# Designing a minibinder against a bactofilin family protein

The target is a bactofilin family protein from Massilicoli timonensis.

Target sequence: MDSMMNETANNKTIIARKCKIVGEISANDDLLVYGEVKGNVNCVNDMVVGGSVEGDVEARELRVHGKAENNGKAGAIYGQVAVANCIVNGKIEGDCHIEGDMIVGSTADLIGEINAGSIEIQKGAALKGSLNINNQG

Starting binder: GLTIEVEPREEDGYDVYEITIEDDDGNVILKGPFHKGDDNKPIIRDLTVERIVLKAVKDENDDWALKVTLYDKNDKSETVILEDESVKKYL

Folding the sequences together gives this model.
């Protein structure tokens, strides 16, 4: 991503907690979702979910907040996820396609097929569905 | 794909994770606590497992194997490489 105007920081798009968006989102910078999104999200850079997304998600790096990180409300994604790397402390219900590393935190709740290059599972995590390690597709 | 279930339990005075890995047909590929000296069983004496890392690795013959690393809260770890044909088939 181009950062020549600001040292190493990317611009950020923030969907605030009280915001509700229906439709597709395309972001060329970091995207922080604390509100509700109904639609697919294509983020070229890093993405954080503390609210909810009902739709498919593409991003470079993805973090889904758990309750501890987000004032008692876990982030959630209902749809397919395709990202380079992922840290999940909230909920994903849908198939995940992770090119590299997936970290499944102790409060995570994952339902669906997971494809990842590696997966770290922390004590307490809930996983249901199949796992394919060595994502060659 | 593989289905992974992880459950803490106590065995012979040790805290262990019981790991069950199943294929899409419901066949159990890996189950049980790991012991050093038995295939697919790491040493977990004095290790309270806080996280598990699973990663596909290649051996010298370019065949896939499953690397399982168990960590305690202080990052003390035990690693097992699973090269069994029933596991390699699904990697």
């Amino acid at each position: 991503m181009d950062s020549m105007m600001n040292e190493t920081a990317n611009n950020k798009t923030i969907i605030a907690r009280k915001c509700k968006i229906v439709g597709e989102i395309s972001a060329n910078d970091d995207l922080l979702v604390y509100g509700e999104v109904k639609g697919n999200v294509n983020c070229v850079n890093d993405m954080v979910v503390g609210g909810s997304v009902e739709g498919d998600v593409e991003a470079r790096e993805l973090r889904v907040h758990g309750k501890a990180e987000n004032n008692g409300k876990a982030g959630a994604i209902y749809g397919q996820v395709a990202v380079a790397n992922c840290i999940v402390n909230g909920k994903i219900e849908g198939d995940c396609h992770i090119e590299g590393d997936m970290i499944v935190g102790s409060t995570a709740d994952l339902i669906g097929e997971i494809n990842a290059g590696s997966i770290e599972i922390q004590k307490g995590a809930a996983l249901k569905g199949s796992l394919n390690i060595n994502n060659q597709g | 794909g593989l289905t992974i279930e992880v459950e803490p339990r106590e065995e012979d005075g040790y805290d262990v994770y019981e790991i069950t890995i199943e294929d899409d047909d419901g066949n159990v590929i890996l189950k049980g606590p790991f012991h050093k000296g038995d295939d697919n069983k790491p040493i977990i004496r004095d290790l309270t497992v806080e996280r598990i890392v699973l990663k596909a690795v290649k051996d010298e013959n370019d065949d896939w194997a499953l690397k399982v690393t168990l960590y305690d809260k202080n990052d003390k770890s035990e690693t097992v490489i699973l090269e069994d044909e029933s596991v390699k088939k699904y990697l």

Every structure and effect described here is a computed prediction, not a measurement.

Trial 1. The binder receives P to T at position 8 and Y to L at position 17, in strands 1 and 2. The old contacts are unknown, as the starting design cannot be placed reliably on the target. In predicted binding, the variant far outperforms the start and becomes the running best. T8 hydrogen-bonds to the backbone of target G124, and L17 rests against target K123. Removing proline may help the strand pair, although neither mutation is tested alone.

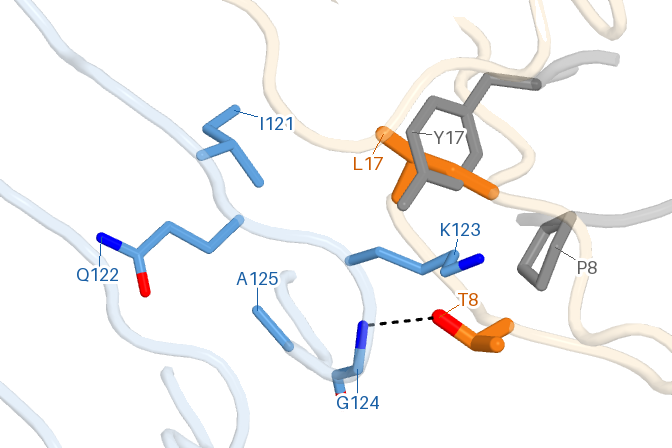
P to T at position 8 and Y to L at position 17 near target K123 and G124, with the old binder overlaid on the new pose, old side chains gray, new ones orange and target residues blue. Throughout, dashed lines are the polar contacts of just the one model drawn; only those that persist from model to model count as bonds in the text.

Trial 2. Strand 4 takes V to T at position 53 and L to M at position 54. V53 touches target E120, while L54 pairs with the backbone of target I119 and contacts I119 and I133. As a result of these mutations, predicted affinity decreases. Both positions keep their contacts and M54 adds target L131, but binder T8 no longer lies against target G124. A small shift in fit may be responsible.

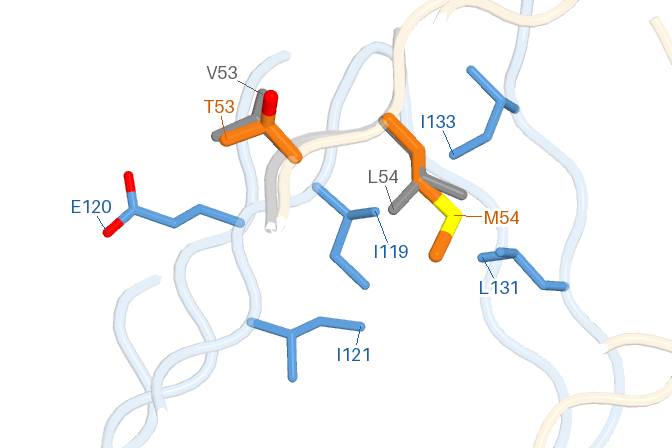
V to T at position 53 and L to M at position 54, beside target I119, E120, L131 and I133.

Trial 3. The mutations are I to M at position 4 and K to E at position 55. In strand 1, I4 contacts target L127 and L131 and pairs with G129; in strand 4, K55 touches target S118. If both are made, binding is likely to be much poorer. M4 adds target I121, but binder T8 and L54 lose packing against target G124 and I119. Reversing a charge near acidic target E120 is a possible cause.

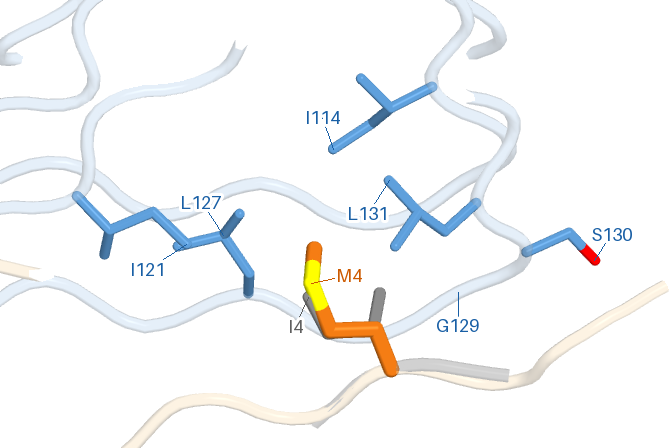
I to M at position 4, among target I121, L127, G129 and L131.

Trial 4. V to T at position 53 is combined with K to E at position 55, altering the residues that touch target E120 and S118. The variant's modelled binding falls far below that of the running best. Both contacts persist, so they do not explain the drop. This trial and the last share E55, which suggests, without isolating it, that negative charge is unwelcome here.

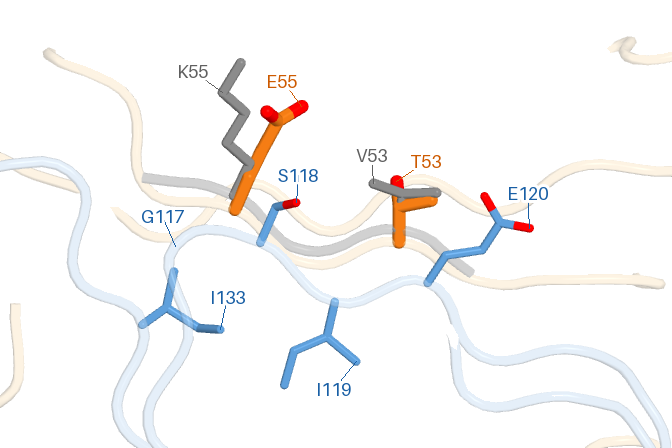
V to T at position 53 and K to E at position 55, opposite target S118 and E120.

Trial 5. This variant carries T to N at position 8, E to D at position 50 and V to D at position 53. T8 bonds to target G124, and V53 touches target E120. E50, in strand 4, holds target K123 by backbone pairing and a salt bridge. With these mutations, predicted affinity decreases sharply, and no reliable bound arrangement emerges. D53 may repel target E120, and the shorter D50 may miss its salt bridge.

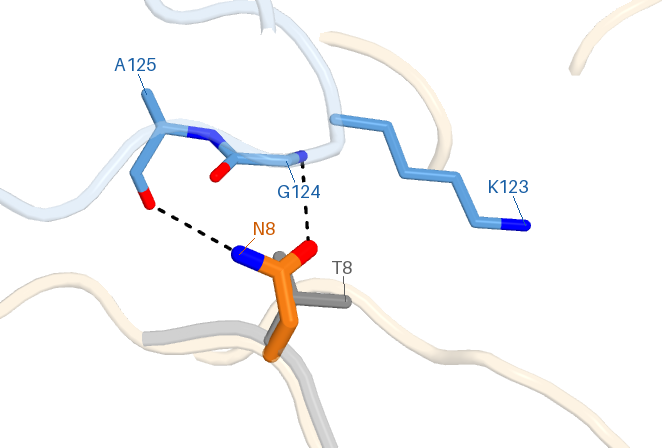
T to N at position 8, near target K123, G124 and A125.

Trial 6. Strand 4 receives R to Q at position 51 and I to V at position 52. R51 forms a salt bridge with target E120, and I52 pairs with the backbone of target I121. If these changes are made, binding is expected to be far poorer. The binder can no longer be placed with confidence. Neutral glutamine cannot form the salt bridge, a plausible cause, though the smaller valine may contribute.

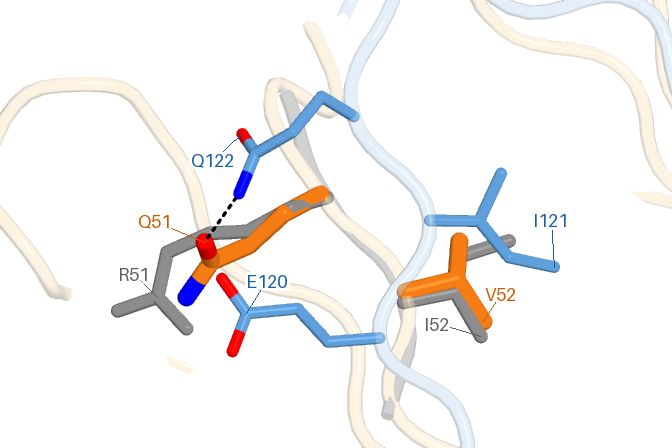
R to Q at position 51 and I to V at position 52, beside target E120, I121 and Q122.

Trial 7. L to M at position 54 returns, now with L to F at position 70. L54 contacts target I119 and I133, while L70, in strand 5, has no consistent target partner. The variant outperforms the running best in predicted binding, and both mutations are kept. M54 trades target I133 for L131, and binder I4 gains target S130. F70 makes no lasting target contact, but may adjust the binder's core around the flexible methionine.

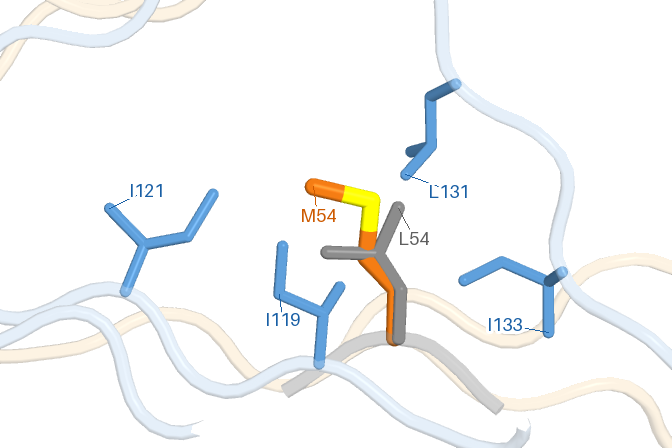
L to M at position 54, among target I119, L131 and I133.

Trial 8. The mutations are G to S at position 1, V to L at position 53 and W to K at position 64. Terminal G1 grazes target S130 through N132, V53 touches target E120, and W64, in strand 5, lies against target N135. Predicted affinity roughly holds, and the running best stays. S1 hydrogen-bonds to target N132 and L53 keeps its contact, but K64 only brushes target N135, which also loses a bond from binder L91. Gains and losses may cancel.

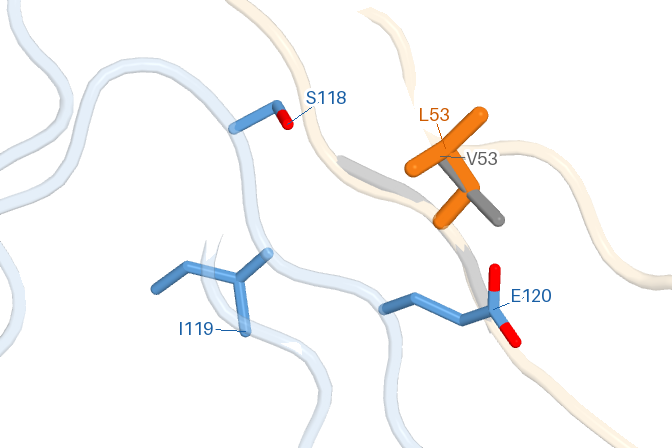
V to L at position 53, beside target S118, I119 and E120.

Trial 9. Loops take F to Y at position 34 and L to P at position 47, and strand 5 takes D to E at position 63. None of the old residues contacts the target consistently. With all three changes, binding is likely to be better, and they are carried forward. The P47 backbone hydrogen-bonds to target K123, against which binder E50 now also packs. Proline may stiffen the loop in a useful shape, though its effect is not isolated.

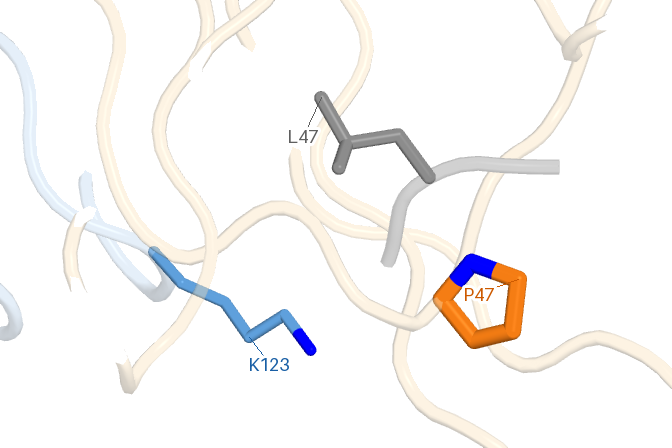
L to P at position 47 near target K123, with the old binder overlaid on the new pose.

Trial 10. Next come L to E at position 2 and E to R at position 7. L2, just before strand 1, pairs with the backbone of target L131, and E7 skims target A125. The variant's computed binding falls well short of the running best, a large loss that the unchanged contacts do not explain. A charged glutamate may be poorly suited beside hydrophobic target L131.

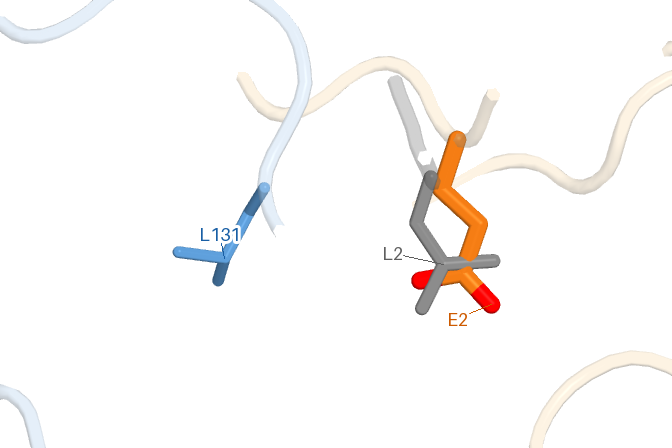
L to E at position 2, beside target L131.

Trial 11. The mutations are D to E at position 15, in strand 2, and A to W at position 56, in strand 4. The D15 backbone bonds to target K123, and A56 touches target N135. As a result, predicted affinity decreases. E15 keeps its bond and W56 adds packing and a hydrogen bond with target I133, but binder I4 loses target L127 and S130, and binder M54 loses target L131. The bulky ring may lever these surfaces apart.

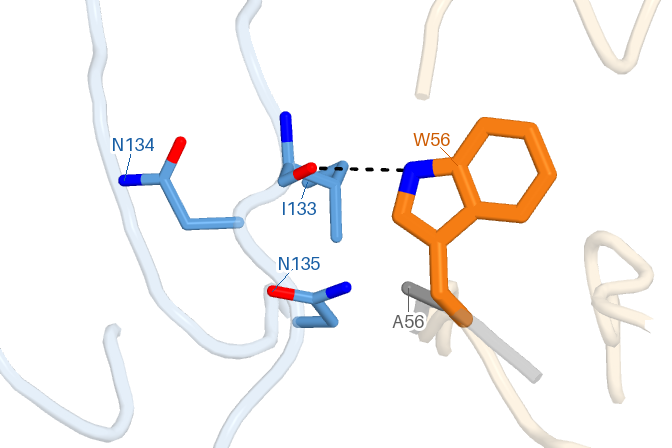
A to W at position 56, near target I133, N134 and N135.

Trial 12. A to I at position 56 and W to L at position 64 replace two residues that touch target N135. If both are made, binding is likely to be poorer. I56 contacts target I133 instead, L64 has no consistent partner, and binder I4 loses target S130. Giving up the packing around target N135 probably costs more than the new contact returns.

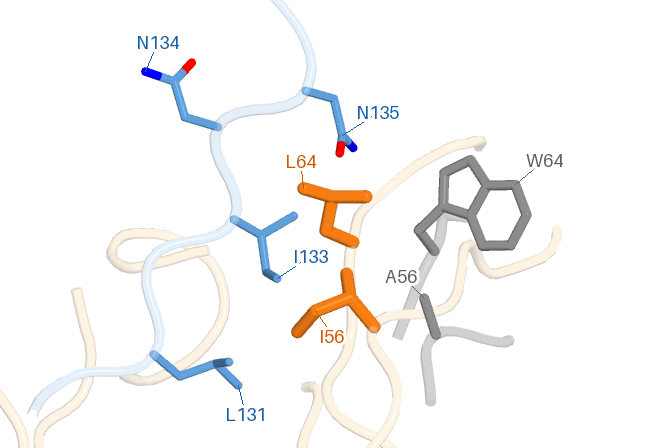
A to I at position 56 and W to L at position 64, near target I133 and N135.

Trial 13. Two loop residues change, L to Q at position 2 and V to Y at position 49. L2 pairs with target L131, and V49 grazes target K123. The variant underperforms the running best in predicted binding. Y49 adds nothing, and Q2 bonds to target N132 instead. Binder M54 gains target I133, but binder I4 loses target L127, S130 and its backbone pairing with G129. A polar residue at position 2 may unsettle strand 1.

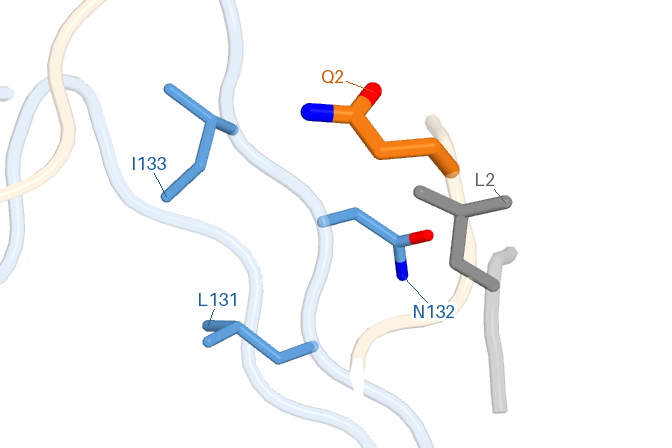
L to Q at position 2, beside target L131, N132 and I133.

Trial 14. E to F at position 5, in strand 1, accompanies V to A at position 49. E5 lightly touches target L127 and K128, as V49 does target K123. With this pair, modelled affinity decreases. F5 lies against target K128, but binder P47 loses its bond to target K123. Valine may support that loop better than alanine does.

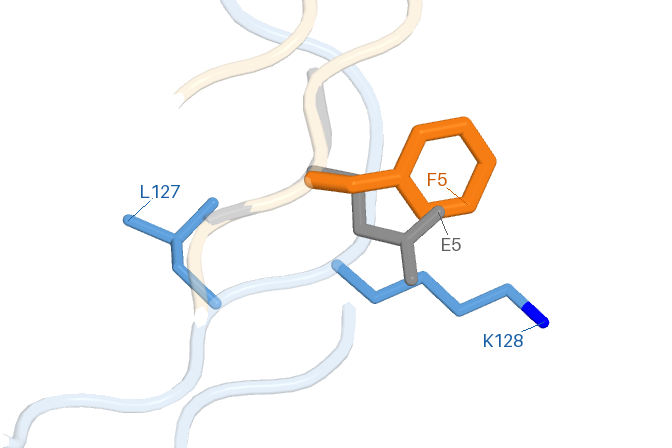
E to F at position 5, beside target L127 and K128.

Trial 15. Strand 2 takes D to M at position 15 and V to I at position 16. The D15 backbone bonds to target K123, which V16 just reaches. If both are made, binding is likely to be comparable, and the running best stays. I16 loses the faint contact, while M15 keeps the bond, which probably depends little on the side chain.

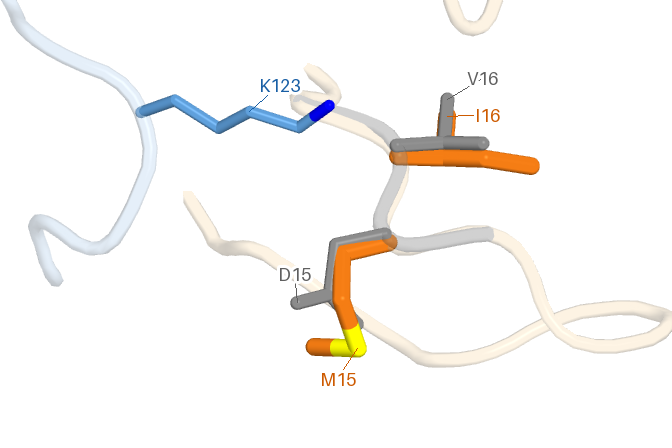
D to M at position 15 and V to I at position 16, near target K123.

Trial 16. The mutations are I to Y at position 52 and A to T at position 56. I52 pairs with target I121, and A56 touches target N135. The variant's predicted binding trails far behind the running best. Y52 keeps the pairing, and T56 adds target I133 and a hydrogen bond to N135, yet binder I4 and M54 lose target S130 and L131, respectively. Extra bulk at either position may distort the fit.

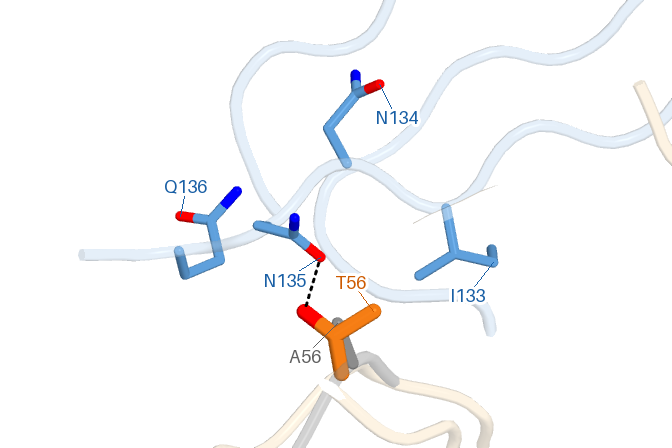
A to T at position 56, near target I133 and N135.

Trial 17. I to M at position 4 is paired with V to T at position 53. I4 contacts target L127, S130 and L131 and pairs with G129; V53 touches target E120. As a result, predicted affinity increases, and both mutations are kept. M4 exchanges target S130 for hydrophobic I121, a plausible gain, while T53 keeps its contact. Both mutations appeared earlier in poorer variants, so their partners or the surrounding sequence appear to matter.

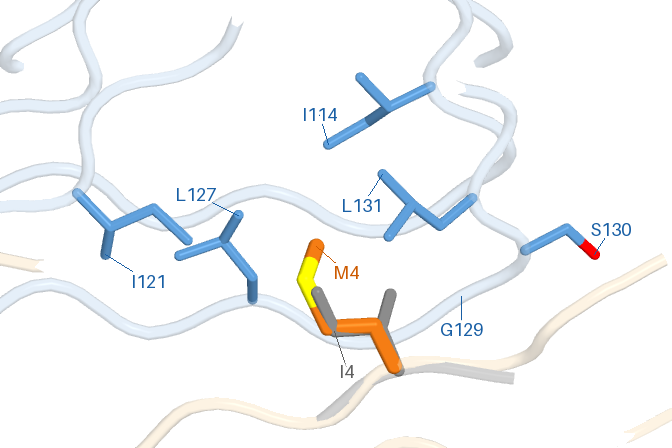
I to M at position 4, among target I121, L127, S130 and L131.

Trial 18. L to Y at position 17 is combined with A to L at position 56. L17 rests against target K123, and A56 against target N135. If both are made, binding is expected to be much poorer. L56 spreads over target I133 through N135. Y17 still touches target K123, but that lysine loses its bonds to binder D15 and P47 and its packing against binder E50. Tyrosine may displace it, and bulk at position 56 may add to the cost.

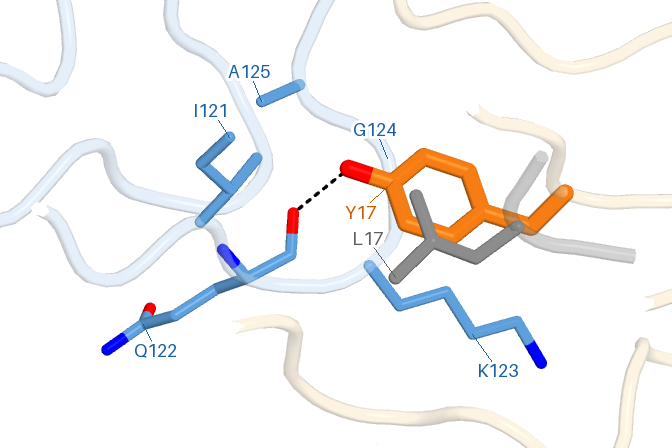
L to Y at position 17, near target Q122, K123 and G124.

The best design overall comes from trial 17, with a confidently modelled interface and far better predicted binding than the start. Its changed residues are M4, T8, L17, Y34, P47, T53, M54, E63 and F70.

Final binder: GLTMEVETREEDGYDVLEITIEDDDGNVILKGPYHKGDDNKPIIRDPTVERITMKAVKDENDEWALKVTFYDKNDKSETVILEDESVKKYL

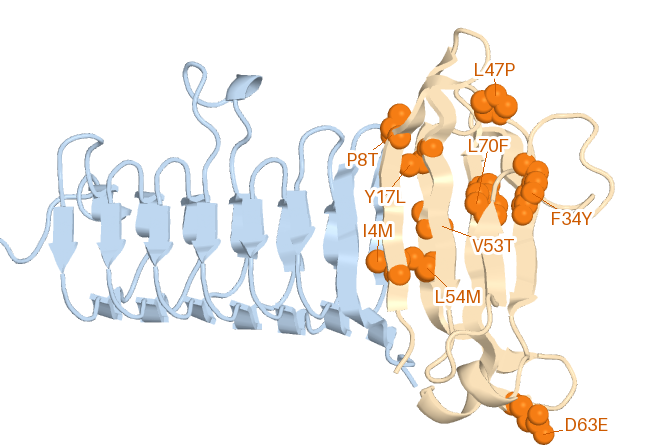
The final complex, with the target pale blue, the binder pale orange and side chains that differ from the start as orange spheres.

The predictions favor a binder that pairs backbones with two target strands: binder positions 2, 4 and 6 with target L131, G129 and L127, and positions 50, 52 and 54 with target K123, I121 and I119. Hydrophobic side chains on binder M4, V6, M54 and L66 cover the target's leucines and isoleucines. Complementary charges, binder E50 and R51, meet target K123 and E120. Around target K123 and G124, the favored binder has a small hydrogen-bonding T8, an aliphatic L17 and backbone bonds from P47 and position 15, whose side chain can vary. Small A56 and aromatic W64 on the binder sit against target N135.

Because mutations came in groups, the cautions are inferences. The predictions disfavor acidic residues at positions 53 and 55, polar residues at position 2, a return to tyrosine at position 17, and disturbing binder V49 through I52. They also disfavor enlarging position 56, where every replacement tried gains a local contact but comes with lost contacts elsewhere.